Mutating a minibinder against PTS sugar transporter subunit IIA

The binder covered a helical face of a bacterial PTS sugar transporter subunit IIA, together with neighbouring loop and strand residues. It began as a helical protein of 68 residues.

Target sequence: MNLSEFMKEELIFLNVHVKDKEDLFKHIVDSMAEYRLIEEPASFLEELMQRENKASTFIGRGIALPHTRTLYVESPIIAFARLDNPISFSQNPQDAVRLVFLMGTPKSDPNTYLKILADLCAQLRDNDFRDQLMNVEERKQVLRMLAN

Starting binder: SEKRLEKLIEFLASPDVEKKVKASKNKELKRLYKKLMKEVKKRSKKELVKDPKFVKLMMKVFELYMSL

The two are predicted to dock like this:
Amino acid sequence: MNLSEFMKEELIFLNVHVKDKEDLFKHIVDSMAEYRLIEEPASFLEELMQRENKASTFIGRGIALPHTRTLYVESPIIAFARLDNPISFSQNPQDAVRLVFLMGTPKSDPNTYLKILADLCAQLRDNDFRDQLMNVEERKQVLRMLAN
Amino acid sequence: SEKRLEKLIEFLASPDVEKKVKASKNKELKRLYKKLMKEVKKRSKKELVKDPKFVKLMMKVFELYMSL
Repeated sequence: MNLSEFMKEELIFLNVHVKDKEDLFKHIVDSMAEYRLIEEPASFLEELMQRENKASTFIGRGIALPHTRTLYVESPIIAFARLDNPISFSQNPQDAVRLVFLMGTPKSDPNTYLKILADLCAQLRDNDFRDQLMNVEERKQVLRMLAN
Repeated sequence: SEKRLEKLIEFLASPDVEKKVKASKNKELKRLYKKLMKEVKKRSKKELVKDPKFVKLMMKVFELYMSL
């Protein structure tokens, strides 16, 4: 799957410093709103926080996949953030996160979110892929990495 | 692709996922995860990804896991 079709260069953040996961989500959602990629940003942020608080989207290896199926996007949208400071997505400080893929998908398309998440989980099993994400210096390179 | 489906098997079979499934209160996830792992023990990943019934089971387990 070509995941770069759902990403904007403006939603690729390579040097993020935030105090916690809510601060991170607000940073990303504010940017989505700035570029008119979502409707009702406060409601979208609330959906993301409710989904994350129900069960953490931490999948191990420093990675979290915050996501929601929502009325507030017209098409799938993925943001990527690399954190300069690790933050915890759980009560366990050993679950520190450095790499975040945050996504919203339309409720009208229930299959697309599973395909995106499955493809991300599969690619993120690769140590070299994760190392490249940790070391990348250009937002366009992230798009190229996710194009296939 | 078959290679990505093989990697998804590896993800679901990882110790981190097994630990979270064991800790989950979702009885359907736990039951289907046991079925999934029985199949993973019986056949290679290359064989499993070619079996549509297995792929359907795997995707259901994945859906329940991501909805925790």

The covered surface included the target's helix around Leu114, Leu117, Ala118 and Cys121, the loop carrying Phe58 and Ile59, and the charged Arg51, Asp119 and Arg125. All structures and binding effects were computed with a model, and none was measured. Each mutant was compared with the reference, the best design up to that point. Mutations always refer to the binder.

1. R4Y and K20E changed two basic residues. In helix 1, Arg4 had formed a salt bridge with target Asp119 and hydrogen-bonded to the Asn148 backbone; in helix 2, Lys20 had bonded to the target's Phe58 backbone. The mutant was predicted to bind worse. Tyr4 lay against target Ala118 and Asp119, while Glu20 only grazed the loop. Losing either positive side chain's polar interactions could have been responsible.

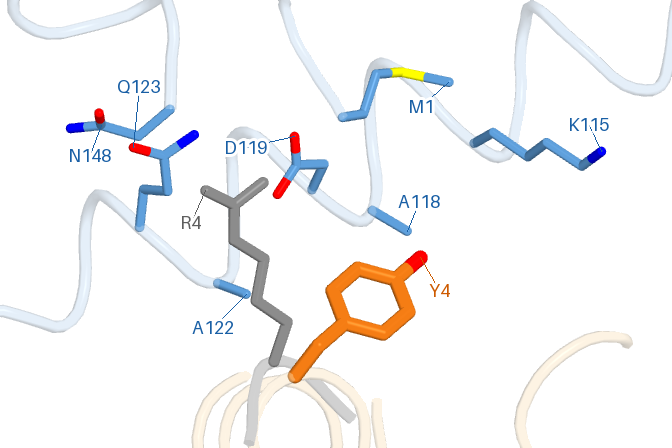
R4Y near target Asp119, Gln123 and Asn148, with the old side chain gray, the new one orange and target residues blue. Here and below, any dashes link polar atoms that lie close in one sampled model; the text follows the consensus of the predictions, so the two can differ.

2. Y65W and S67E lay in helix 5, where Tyr65 had no lasting target contact and Ser67 brushed target Arg51 and Tyr113. Together they were expected to enhance affinity greatly, and the mutant became the reference. Trp65 reached target Ile59, while Glu67 paired with Arg51, hydrogen-bonded to His67 and rested on Tyr113. Both the larger ring and the complementary charge plausibly helped.

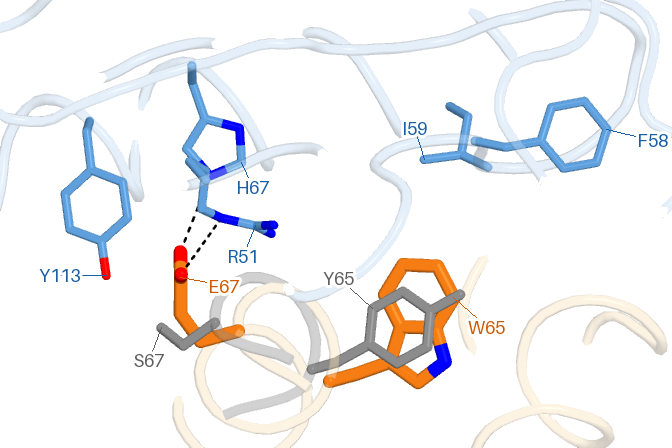
S67E and Y65W with target Arg51, Ile59, His67 and Tyr113.

3. M59D and W65Y replaced side chains that had rested on target Leu114 and Ile59, respectively. Predicted binding was much worse. Asp59 made no persistent contact, Tyr65 scarcely reached the target, and the binder's Glu67 lost its salt bridge and hydrogen bond. Both replacements probably covered nonpolar surface less well.

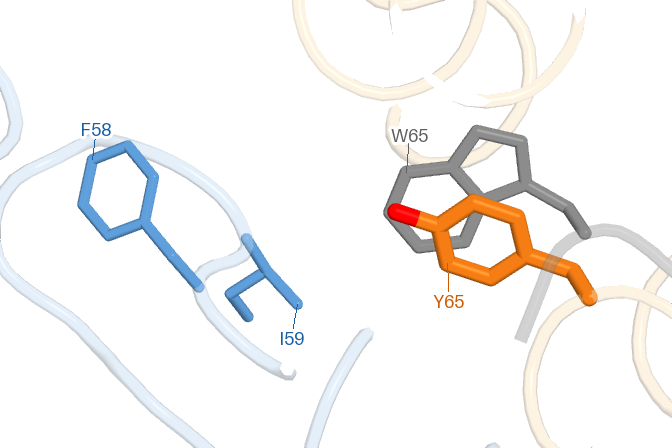
W65Y beside target Phe58 and Ile59.

4. K20L and E67M removed Lys20, by then bonded to the target's Ser56 backbone, and Glu67, the partner of target Arg51 and His67. The pair was expected to reduce affinity sharply. Leu20 settled on target Phe58 and Ile59, and Met67 stayed against Tyr113. The added nonpolar contact apparently did not repay the lost polar bonds, even with a new salt bridge between binder Asp16 and target Arg61.

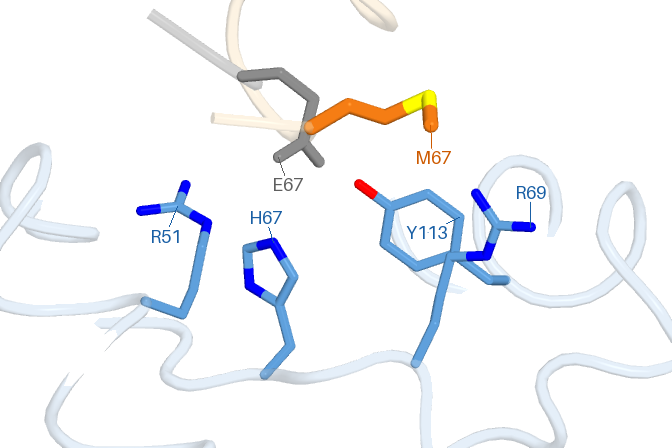
E67M among target Arg51, His67, Arg69 and Tyr113.

5. L8D and E67T altered Leu8, which had sat on target Ala118, and again removed the acid facing target Arg51. This mutant was predicted to bind far worse. The model could not place it reliably, so its contacts were unknown. An aspartate against a nonpolar spot near target Asp119 seemed unfavorable, though the loss of Glu67 may also have mattered.

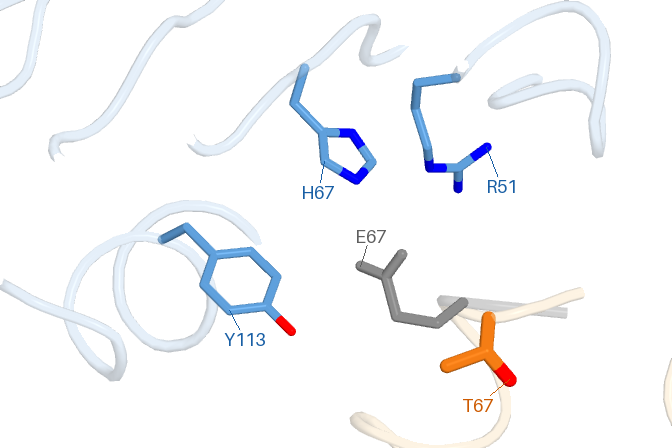
E67T near target Arg51, His67 and Tyr113, with the mutant laid onto the reference pose.

6. F11L and E67S shortened two side chains. Phe11 in helix 1 had spanned target Ile59, Cys121 and Arg125, and Glu67 had bonded to Arg51 and His67. The model predicted worse binding. Leu11 no longer reached Ile59, and Ser67 hydrogen-bonded to target Tyr113 instead. Shorter reach at either position could explain the decline.

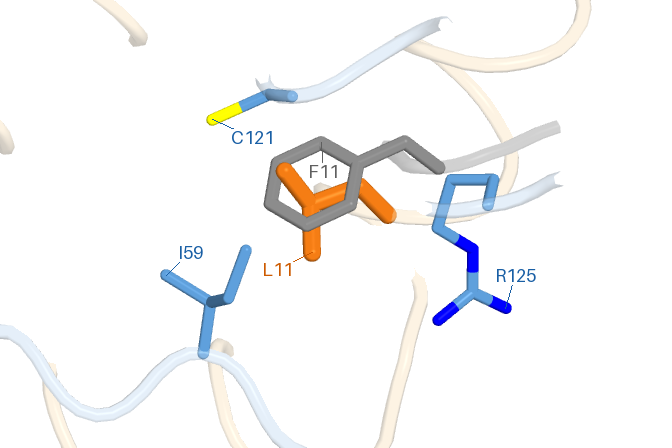
F11L facing target Ile59, Cys121 and Arg125.

7. F11K, S14H and F62G were combined. Besides Phe11, they replaced Ser14, a loop residue skimming target Arg125, and Phe62 in helix 5, which had covered target Leu114, Leu117, Ala118 and Cys121. A large reduction in affinity was expected, and no dependable binding geometry emerged. Removing both rings probably stripped the nonpolar center of the interface, and glycine may also have loosened the helix.

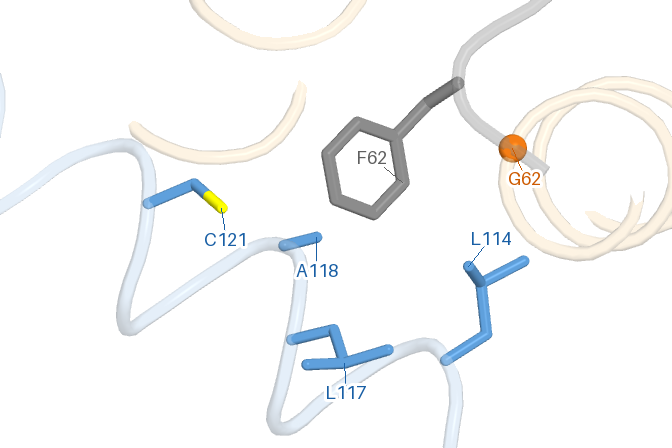
F62G opposite target Leu114, Leu117, Ala118 and Cys121.

8. L5M, F62L and M66F came next. Leu5 had made no sustained target contact, Phe62 had covered the target helix, and Met66 had touched target His67 and Leu117. The mutant was predicted to bind better and became the reference. Met5 stayed out of the interface, and Leu62 kept Leu114 and Ala118. Phe66 retained methionine's contacts, including a backbone hydrogen bond to target Arg51, and added Ile59, Leu65 and Cys121. Moving the ring one helical turn along probably filled this hollow more fully. The gain came even though Glu67 lost its salt bridge and hydrogen bond, so those were not indispensable.

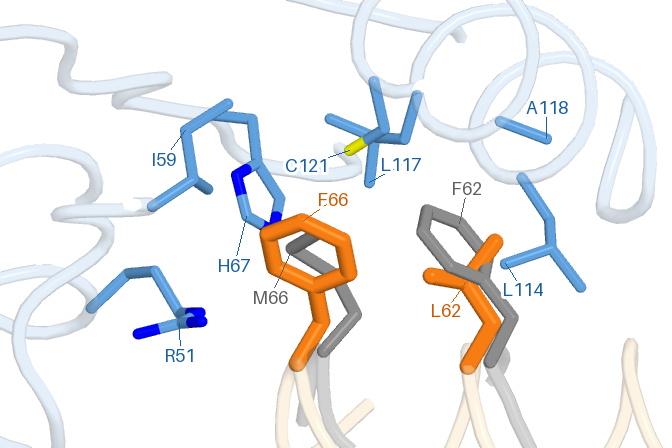
M66F and F62L with target Ile59, His67, Leu114, Leu117, Ala118 and Cys121.

9. S24T and L68I were conservative changes outside the helices. Ser24 had no regular target partner, and the terminal Leu68 had leaned on target His67 and Tyr113. They were expected to enhance affinity, and both were carried into the reference. Thr24 remained clear of the target, and Ile68 only brushed target Ala55. These contacts did not explain the gain.

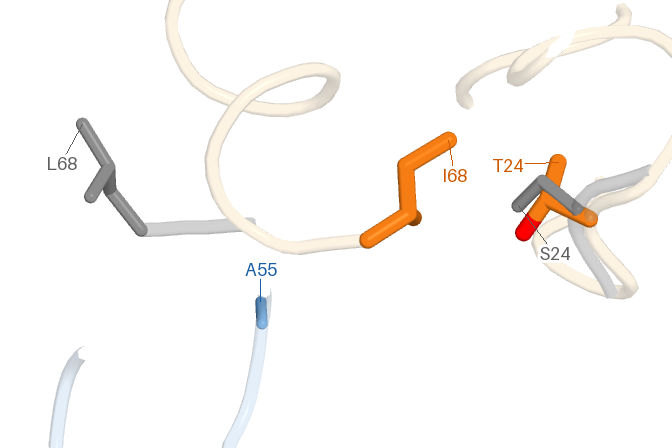
L68I and S24T with target Ala55, the earlier binder laid onto the mutant's pose.

10. F11E and L62V changed Phe11, then resting on target Ile59 and Cys121, and Leu62, on target Leu114 and Ala118. Binding was predicted to be much worse, with no trustworthy placement on the target. Glutamate would have brought charge to a nonpolar patch, while valine is shorter than leucine and less suited to helices.

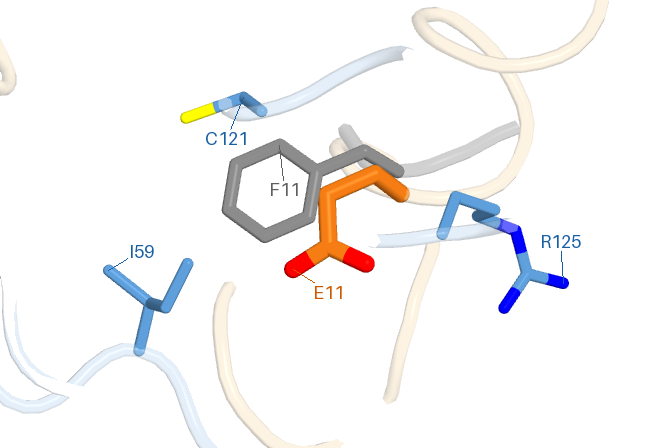
F11E near target Ile59, Cys121 and Arg125.

11. E63W and F66V replaced Glu63, which had touched target Leu114, and Phe66, which had filled the hollow around target Ile59, Leu65 and Leu117. The expected result was a steep drop in affinity. Trp63 spread over target Arg69, Tyr113 and Leu114, but Val66 kept only Leu117 and the backbone bond to Arg51. Extra bulk at the rim apparently could not make up for emptying the hollow.

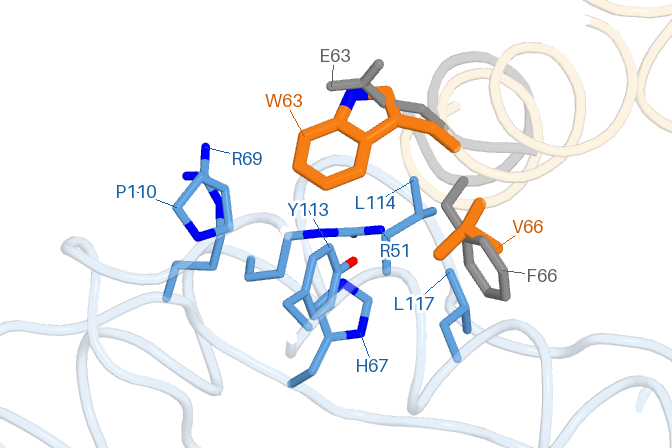
F66V and E63W with target Arg51, Arg69, Tyr113, Leu114 and Leu117.

12. L62R and E67A removed the leucine on target Leu114 and Ala118 and a glutamate that by then merely skimmed target Ala55. The mutant was predicted to bind far worse, and its position on the target was uncertain. Since Glu67 had been contributing little contact, a bulky charge on the nonpolar helix face was the likelier cause.

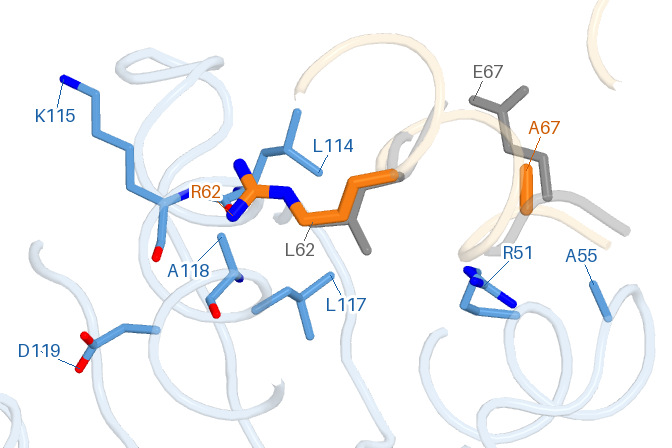
L62R and E67A near target Ala55, Leu114 and Ala118, with the mutant laid onto the reference pose.

13. F11M and L62F exchanged the ring on target Ile59 and Cys121 for a flexible chain and enlarged the residue on Leu114 and Ala118. The combination was expected to reduce affinity substantially. Phe62 regained target Leu117 and Cys121, but Met11 missed Ile59, as Leu11 had. That gap may have been costly, or Phe62 may have crowded the binder's Phe66.

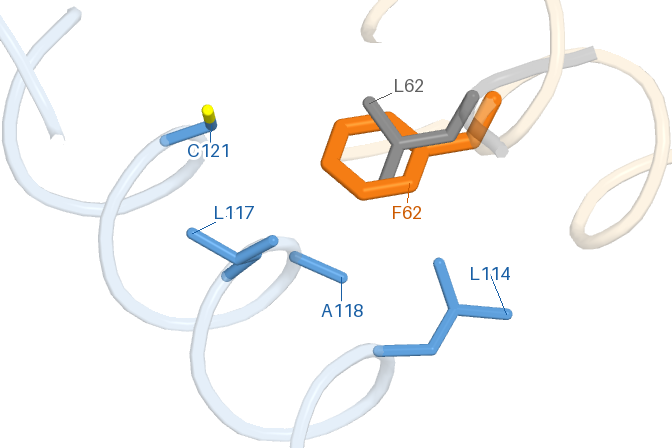
L62F against target Leu114, Leu117, Ala118 and Cys121.

14. R4Q and S14E altered Arg4, still bonded to target Asp119 and Asn148, and Ser14, at the fringe of target Arg125. Much worse binding was predicted. Gln4 kept only a hydrogen bond to Asp119, while Glu14 formed salt bridges with target Arg61 and Arg125. These new pairs, probably exposed to water, did not appear to replace arginine's combination of charge and packing.

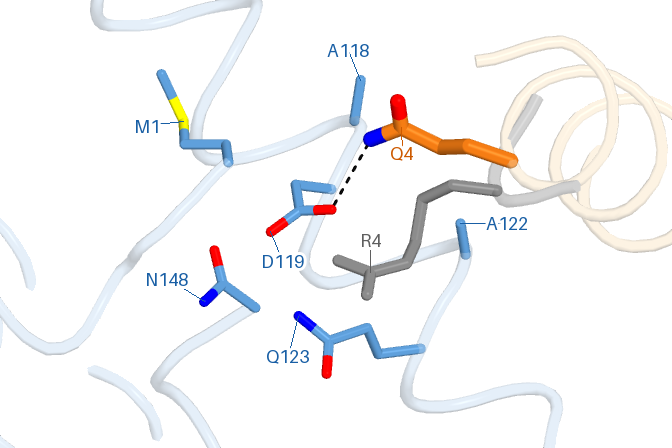
R4Q with target Asp119, Ala122, Gln123 and Asn148.

15. S14E was paired with M59W, replacing the serine near target Arg125 and the methionine on target Leu114 and Ala118. This mutant was also predicted to bind much worse. Glu14 formed the same salt bridges and Trp59 kept methionine's partners, but binder Arg4 and Leu62 lost some packing. The bulky ring may have displaced the binder, although Glu14, common to this mutant and the last, could itself have been harmful.

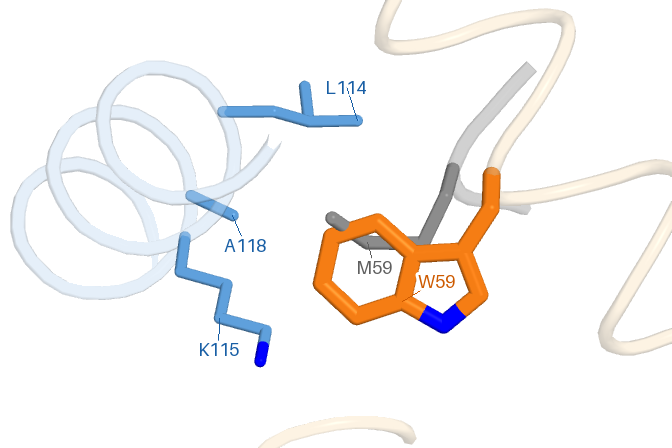
M59W beside target Leu114, Lys115 and Ala118.

16. R4I and L8R moved the arginine one turn along helix 1, replacing the partners of target Asp119 and Ala118. Affinity was expected to fall markedly. Arg8 took over the Asp119 salt bridge, but Ile4 hardly touched the target, the bond to Asn148 vanished, and binder Phe11 slipped off target Ile59. Keeping the charge pair was seemingly not enough without the surrounding fit.

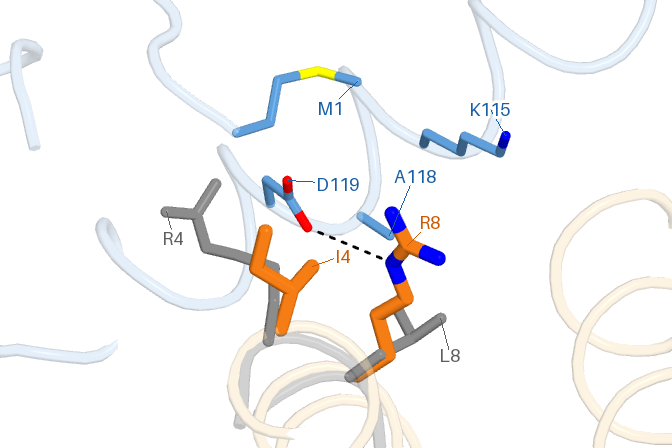
R4I and L8R with target Lys115, Ala118 and Asp119, the reference laid onto the mutant's pose.

The best design overall was mutant 9, carrying L5M, S24T, F62L, Y65W, M66F, S67E and L68I. It was predicted to bind far better than the starting binder, with a confidently modelled interface.

Final binder: SEKRMEKLIEFLASPDVEKKVKATKNKELKRLYKKLMKEVKKRSKKELVKDPKFVKLMMKVLELWFEI

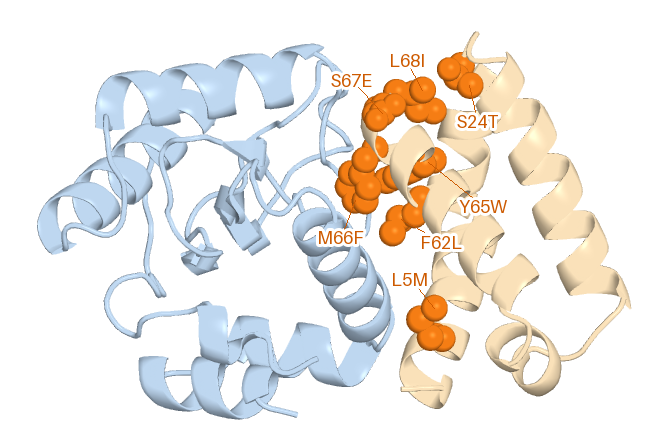
The final complex, with the target pale blue, the binder pale orange and side chains that differ from the start as orange spheres.

Because mutations always came in groups, each position's role remained an inference. The predictions favored a nonpolar center, with binder Phe66 in the hollow lined by target Ile59, Leu65, Leu117 and Cys121, and Phe11 and Trp65 also reaching Ile59. Medium-sized aliphatic side chains at binder positions 8, 59 and 62 suited the helix face around target Leu114 and Ala118. At the rim, the predictions favored Arg4 against target Asp119 and Lys20 against the target's loop backbone. Glu67 was worth keeping, though its salt bridge did not persist. They disfavored charges at binder positions 8, 11, 59 and 62, smaller side chains at 11, 65 and 66, and giving up central packing or Arg4 for new contacts at the edge.